Interviewer: The target is a Rap1a immunity protein domain-containing protein from Rhodobacterales: MRKFTLLAALSLALTAGTADARKTYSGTEAAALRCAAILSVVPTAASKVGLISQKDVSLFHLMSGLILTKYVSGNERQKANAFKTVTQRYSSQEHVRDFQTKAKTCLRQFPI

The starting nanobody, numbered sequentially along its chain, is: EVQLVESGGGLVQAGGSLRLSCVASGIDADLAAIAWYRQPPGNERDWVATIVLERTTYADSVKGRFTVSRDNAKNTLYLQMNSLEPEDTATYYCWDIFSSIWGQGTLVTVSS

The two are predicted to dock like this:
Amino acid sequence: MRKFTLLAALSLALTAGTADARKTYSGTEAAALRCAAILSVVPTAASKVGLISQKDVSLFHLMSGLILTKYVSGNERQKANAFKTVTQRYSSQEHVRDFQTKAKTCLRQFPI
Amino acid sequence: EVQLVESGGGLVQAGGSLRLSCVASGIDADLAAIAWYRQPPGNERDWVATIVLERTTYADSVKGRFTVSRDNAKNTLYLQMNSLEPEDTATYYCWDIFSSIWGQGTLVTVSS
């Protein structure tokens, strides 16, 4: 399974024109972004099929937002762009697998 | 893998009380996000209550009568069920939301 990395170099044309709105994350912050993404995306999808209540979706969204606030640097626009990129980089199956295998580790690594 | 075992079910008169237990064991057995579901005879599973970290949520049908609590030292989740009604008759399951693992269930029968 190929993984897209947030460390991947962007083309010079793309990065040169969007420096303030785009931030590349690596290491611990990239891990925090992935954790925030799976904690948001997977509960949202589970709610649409009735596996998780709407009340519980709100709790998972709060957890995702707290990780972004506490462990990811940058302004809100930079975080939103990175979150969107990470969410779109992985398939639905990869999101679910990572949620099932990594979500508990995420909460240990990024306590909220 | 986490393993979940429910217990505490049985026959109880309407208006009575029971406390169910869900004991977690195995690798990654923490109870960061656990839900109680119930399946009435001949029906689909219904959400009852959830605990995510320190926050609890309840289905409207059980709010005020059922209470979820957790004892992390024992890796155990409890469902205290008070003011039981015949409509509470079901097999009760605990579900580890992150790993998507279900327990085997424990039968609660509420007689009129």
């Amino acid at each position: 399974m190929r993984k897209f990395t947030l460390l991947a170099a962007l083309s010079l044309a793309l990065t040169a024109g969007t420096a303030d709105a785009r931030k590349t994350y690596s290491g611990t912050e990239a891990a925090a972004l992935r954790c925030a993404a799976i904690l948001s995306v997977v509960p949202t999808a589970a709610s649409k099929v009735g596996l998780i209540s709407q009340k519980d979706v709100s709790l998972f969204h709060l957890m995702s937002g707290l990780i972004l606030t506490k462990y990811v640097s940058g302004n809100e626009r930079q975080k939103a762009n990175a979150f969107k990129t990470v969410t779109q980089r992985y398939s639905s199956q990869e999101h679910v697998r990572d949620f099932q295998t990594k979500a508990k580790t995420c909460l240990r690594q990024f306590p909220i | 893998e986490v393993q979940l075992v429910e217990s505490g079910g049985g026959l109880v008169q309407a208006g009575g009380s029971l406390r169910l237990s869900c004991v977690a064991s195995g690798i990654d057995a923490d109870l960061a996000a656990i839900a109680w579901y119930r399946q009435p005879p001949g029906n689909e599973r219904d959400w009852v209550a959830t605990i995510v970290l320190e926050r609890t949520t309840y289905a409207d049908s059980v709010k005020g009568r059922f209470t979820v609590s957790r004892d992390n030292a024992k890796n155990t989740l409890y469902l205290q069920m008070n003011s039981l009604e015949p409509e509470d008759t079901a097999t009760y399951y605990c579900w580890d939301i992150f790993s998507s693992i279900w327990g085997q269930g424990t039968l609660v029968t509420v007689s009129s």

Designer: All structures and binding effects here are predictions rather than measurements, and may be mistaken.

Interviewer: What does R55L/F98I/S100L do?

Designer: Arg55 in CDR2 rests on target Leu59. In CDR3, Phe98 nestles among target Leu39, Phe60, Phe99, Ala103, Lys104 and Leu107, while Ser100 grazes target Gln100. The mutant is far less likely to bind, by the model, and has no reliable pose. Isoleucine may underfill that largely hydrophobic pocket, though any of the swaps could be responsible.

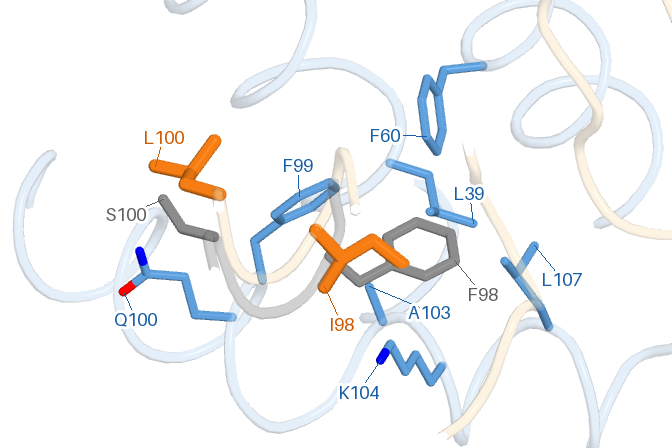
F98I/S100L near target Phe60, Gln100 and Leu107, with old side chains gray, new ones orange and target residues blue. Only one of the repeated predictions is pictured each time, with dashes for its possible hydrogen bonds; some don't hold up in repeat predictions, and the text doesn't count them.

Interviewer: And D28N/I97V?

Designer: Asp28 in CDR1 forms a salt bridge with target Arg108, and lies against target Lys104 with a backbone hydrogen bond. Ile97 in CDR3 touches target Phe60. The pair is predicted to be strongly deleterious, leaving the placement uncertain. Losing a charge or a methyl group could each matter.

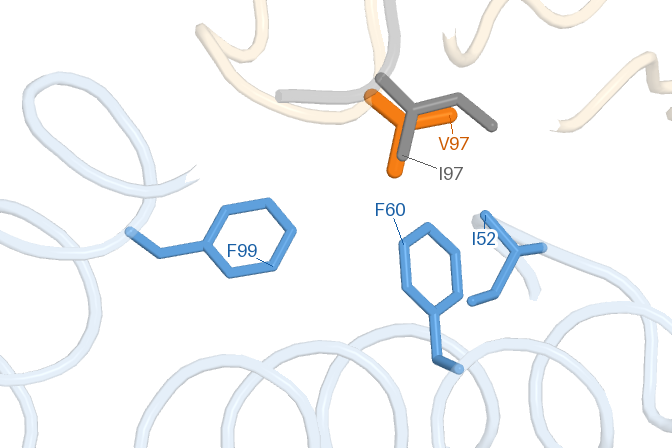
I97V beside target Ile52, Phe60 and Phe99.

Interviewer: How about Y58I/D96Y?

Designer: The backbone of CDR2's Tyr58 hydrogen-bonds to target Lys55, and CDR3's Asp96 pairs with target Lys104. This mutant is far inferior by the score, with no dependable pose. Tyrosine cannot replace a salt bridge, which is one possible cause.

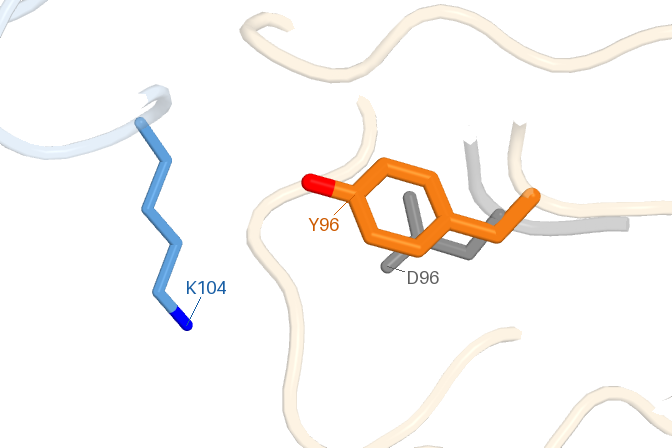
D96Y beside target Lys104.

Interviewer: What happens with D96R/F98I?

Designer: These replace the CDR3 partner of target Lys104 and the ring in the pocket. By the model, binding becomes much less likely, and no convincing complex emerges. Arginine might repel the lysine while isoleucine loses aromatic contact.

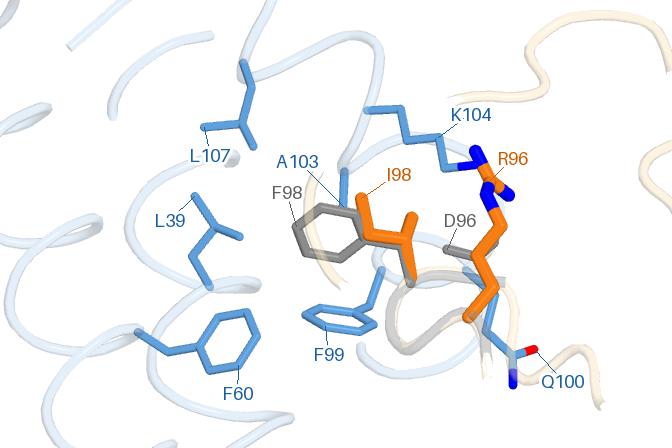
D96R/F98I overlaid on the reference pose, near target Phe60, Phe99 and Lys104.

Interviewer: What about T57N/F98Y?

Designer: Thr57 in CDR2 leans on target Lys55 and hydrogen-bonds to target Asp56, while Phe98 occupies the pocket. The predicted effect is severely deleterious, and the pose is unresolved. Burying tyrosine's hydroxyl among nonpolar side chains could be costly, but this pair cannot establish that.

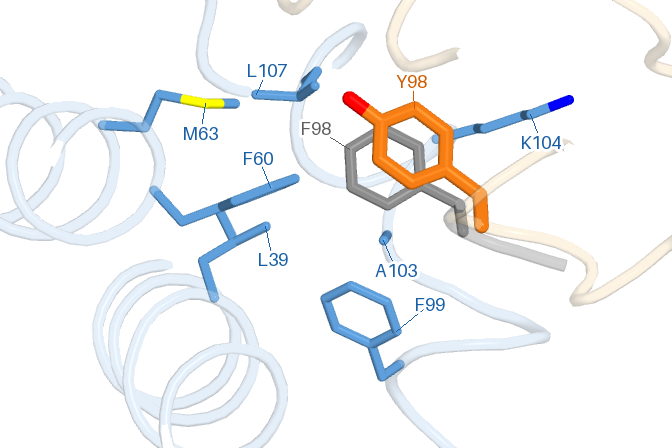
F98Y overlaid on the reference pose, among target Leu39, Phe60 and Leu107.

Interviewer: And D30Q/V52W?

Designer: Asp30 in CDR1 bridges to target Lys104 and Arg108, also hydrogen-bonding to the lysine through its backbone. Val52 in CDR2 sits against target Leu59, Phe60 and Met63. The mutant is much inferior by the score and cannot be placed reliably. Glutamine gives up the charge, and tryptophan may crowd the helix.

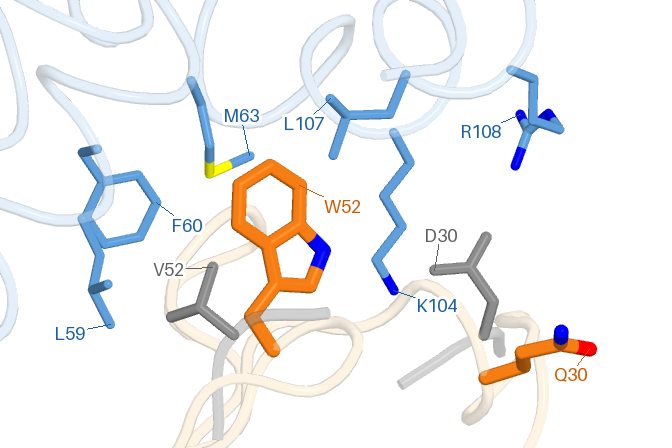
D30Q/V52W overlaid on the reference pose, near target Leu59, Met63 and Arg108.

Interviewer: How does D28R/V52L/Y58W fare?

Designer: In the reference, Asp28 pairs with target Arg108, Val52 covers the patch around target Leu59, and Tyr58's backbone bonds to target Lys55. The mutant is less likely to bind, by the model. Leu52 and Trp58 preserve their predecessors' contacts, but Arg28 puts a positive charge near target Arg108, so repulsion is plausible. Elsewhere, framework Trp47 reaches target Lys55, while binder Asp30, Ala33 and Phe98 each lose a contact.

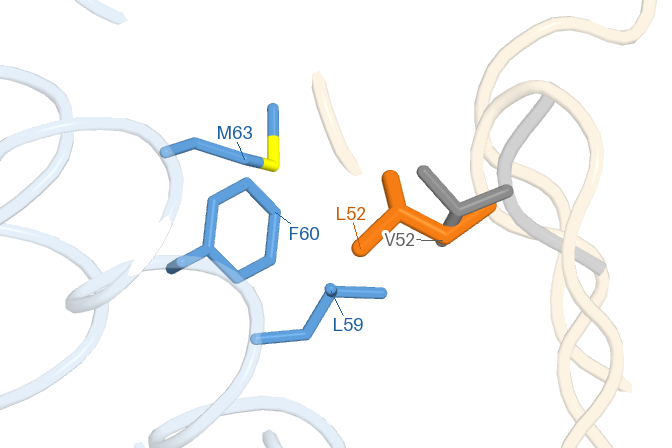
V52L near target Leu59, Phe60 and Met63, with the old binder overlaid on the new pose.

Interviewer: What comes of A29S/L31I/S99E?

Designer: In CDR1, Ala29 brushes target Lys104 and Leu31 has no lasting contact. Ser99 in CDR3 just reaches target Gln100. The combination is predicted to be beneficial and becomes the reference.

Ile31 lies against target Lys104 and Arg108, Glu99 forms a salt bridge with that lysine, and Ser29 has no stable partner. Framework Trp47 gains contacts with target Lys55 and Asp56, although CDR1's backbone bonds to target Lys104 and Ala33's contact with target Phe60 disappear. The basic patch probably welcomes both an acid at its charged tips and a hydrophobe along its stems.

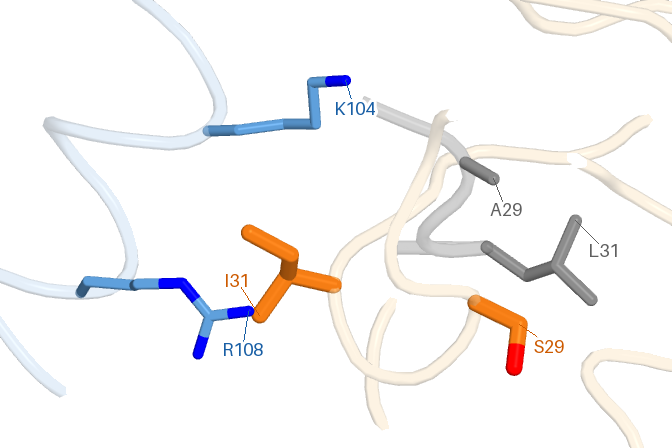
A29S/L31I near target Lys104 and Arg108, with the old binder overlaid on the new pose.

Interviewer: From there, what does D30E/V52M/E99D do?

Designer: Asp30 now pairs with target Arg108, Val52 touches target Leu59 and Met63, and Glu99 lies along target Lys104. By the score, the mutant is inferior. Met52 adds contact with target Phe60, but Glu30 loses its salt bridge, and Asp99 keeps its own without the packing. Trp47's hydrogen bond to target Asp56 also goes. The acids' lengths may matter as well as their charge.

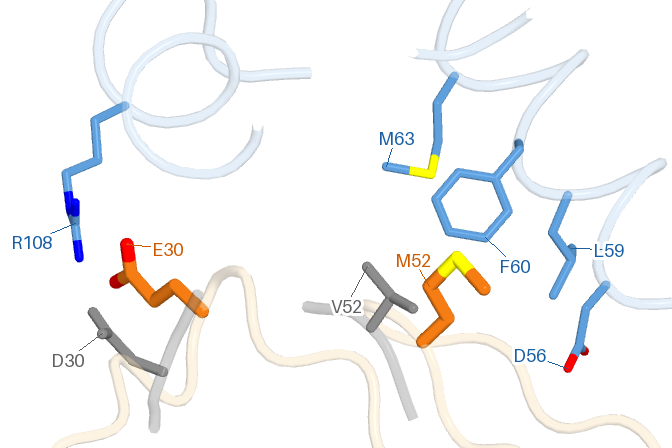
D30E/V52M near target Leu59, Phe60, Met63 and Arg108.

Interviewer: And D28Q/I97V?

Designer: Asp28 bridges to target Arg108, and Ile97 now touches both target Phe60 and Phe99. The model makes this mutant much less likely to bind, with no trustworthy pose. As with D28N/I97V, lost charge and reduced hydrophobic bulk cannot be told apart.

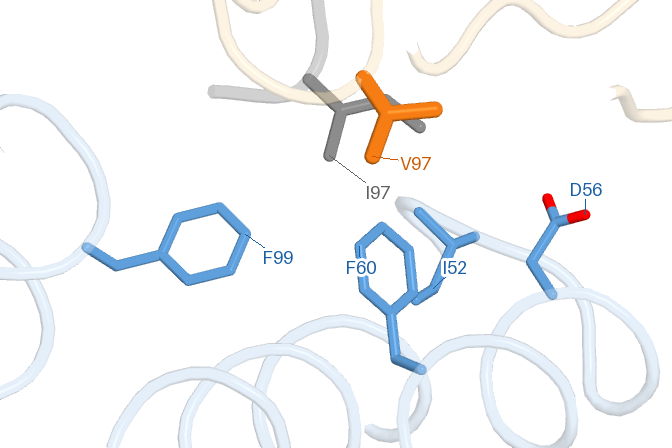
I97V near target Asp56, Phe60 and Phe99.

Interviewer: What about R55G/I97L?

Designer: Arg55 covers target Leu59, and Ile97 meets those two phenylalanines. Together the swaps are predicted to be highly deleterious, and the complex is poorly defined. Glycine removes a side chain and may loosen CDR2, while leucine's different branching may suit the rings less well.

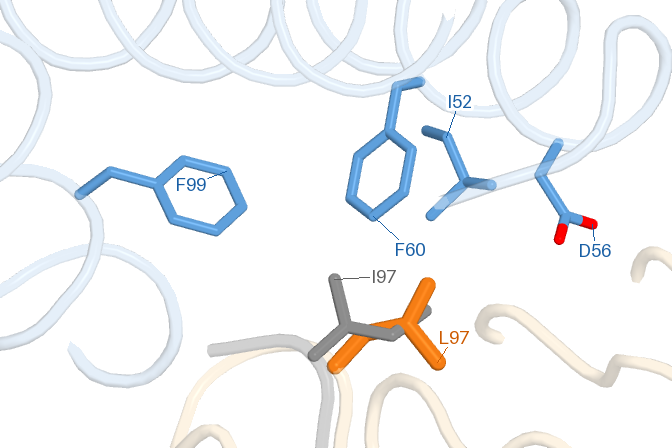
I97L beside target Ile52, Phe60 and Phe99.

Interviewer: How does D28G/F98Y turn out?

Designer: It alters CDR1's Asp28, which pairs with target Arg108, and CDR3's pocket residue Phe98. The result is greatly inferior by the score, without a credible pose. Both tyrosine mutants fare badly, consistent with a pocket that dislikes a hydroxyl, though the missing aspartate could also explain this one.

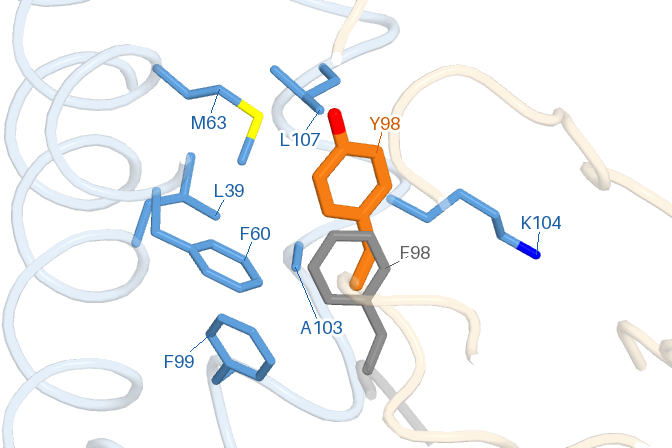
F98Y among target Phe60, Met63, Phe99 and Leu107.

Interviewer: And E54R/R55Y?

Designer: Both sit in CDR2, where Glu54 has no consistent target contact and Arg55 rests on target Leu59. This mutant is more likely to bind, by the model, and takes over as the reference.

Arg54 and Tyr55 each hydrogen-bond to the backbone of target Ile112. Tyr55 also spans target Leu59 and Met63, and binder Thr57 now reaches that leucine. Tyrosine plausibly suits this spot because its ring covers hydrophobic surface while a polar partner lies within reach, although the swaps share the credit.

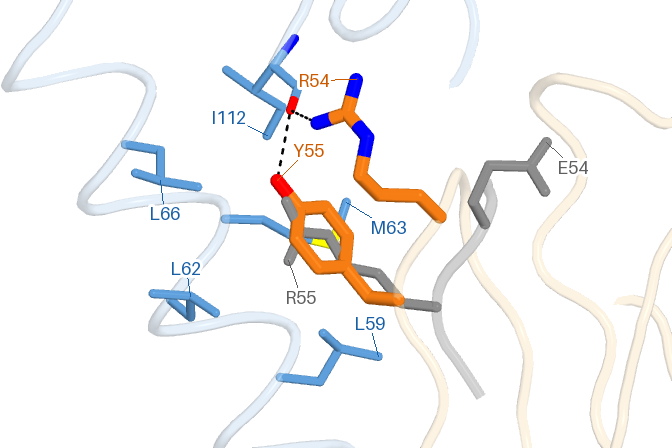
E54R/R55Y near target Leu59, Met63 and Ile112.

Interviewer: What does L53D/R54E/E99S do to that design?

Designer: Leu53 in CDR2 touches target Leu107 and Ile112, Arg54 bonds to the latter's backbone, and Glu99 pairs with target Lys104. The prediction is strongly deleterious, with no settled pose. The swaps put a charge against hydrophobic residues and remove the side chains behind two polar contacts, and all may contribute.

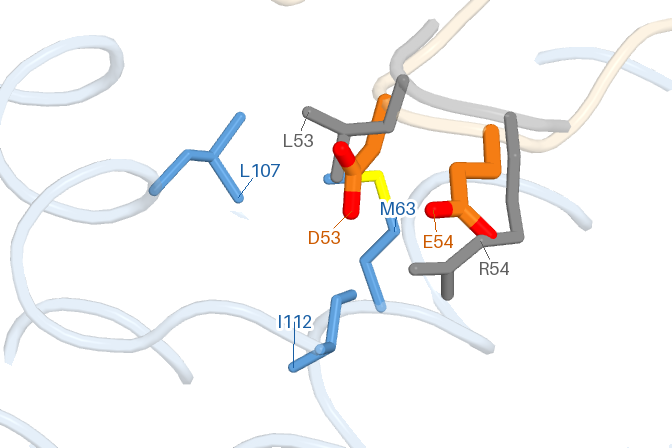
L53D/R54E near target Met63, Leu107 and Ile112.

Interviewer: How about I31L/F98G?

Designer: Ile31 lies along target Lys104 and Arg108, while Phe98 contacts target Phe60, Phe99, Ala103, Lys104 and Leu107. Binding is far less likely, by the model, and the placement is unclear. Glycine would leave the pocket empty, which seems a bigger disturbance than returning to Leu31.

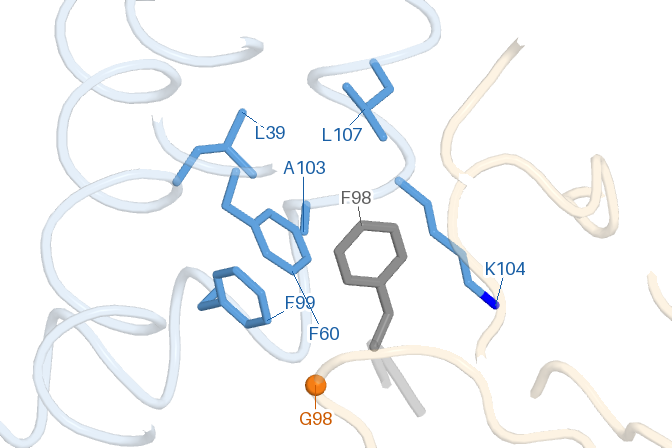
F98G among target Phe60, Phe99, Ala103 and Leu107.

Interviewer: And S29A/T57N?

Designer: Ser29 in CDR1 has no regular partner. Thr57 in CDR2 touches target Lys55 and Leu59 and hydrogen-bonds to target Asp56. The mutant is superior by the score and becomes the reference.

Ala29 makes no lasting contact either. Asn57 gives up target Leu59, keeps the other contacts and adds a hydrogen bond to the backbone of target Lys55. CDR3's Trp95 also regains target Leu51. The amide, which can both donate and accept hydrogen bonds, is the likelier contributor. This suggests that F98Y was the problem in T57N/F98Y, though the backgrounds differ.

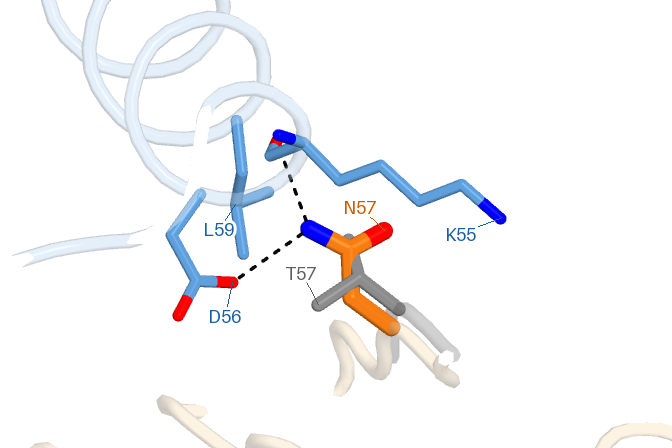
T57N beside target Lys55, Asp56 and Leu59.

Interviewer: Which design comes out best overall?

Designer: That one. It carries L31I/E54R/R55Y/T57N/S99E, with position 29 back to alanine. By the model, it is far more likely to bind than the starting design, and its interface is predicted with confidence. Its sequence is: EVQLVESGGGLVQAGGSLRLSCVASGIDADIAAIAWYRQPPGNERDWVATIVLRYTNYADSVKGRFTVSRDNAKNTLYLQMNSLEPEDTATYYCWDIFESIWGQGTLVTVSS

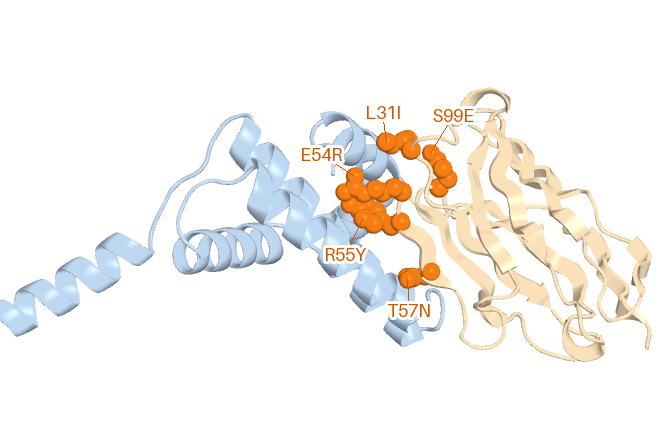
The final complex, with the target pale blue, the binder pale orange and side chains that differ from the start as orange spheres.

Interviewer: So what does this target want from a binder?

Designer: The predictions favor hydrophobic CDR3 side chains, Ile97 and Phe98, against target Phe60 and Phe99, with the binder's ring reaching target Leu107. Around target Lys104 and Arg108, they favor the acids Asp28, Asp30 and Glu99, plus nonpolar Ile31.

In CDR2, they favor Val52, Leu53 and Tyr55 over target Leu59, Met63 and Leu107, with Arg54 and Tyr55 bonding to the backbone of target Ile112. Target Lys55 and Asp56 take polar contacts from binder Trp47, Thr50, Asn57, Asp60 and the Tyr58 backbone, while framework Tyr37 bonds to the backbone of target Leu51.

They disfavor shrinking or hydroxylating the binder's Phe98, reshaping Ile97, removing or reversing the acidic charges, and placing an acid at position 53. Every swap comes in combination, however, so each of these preferences is an inference.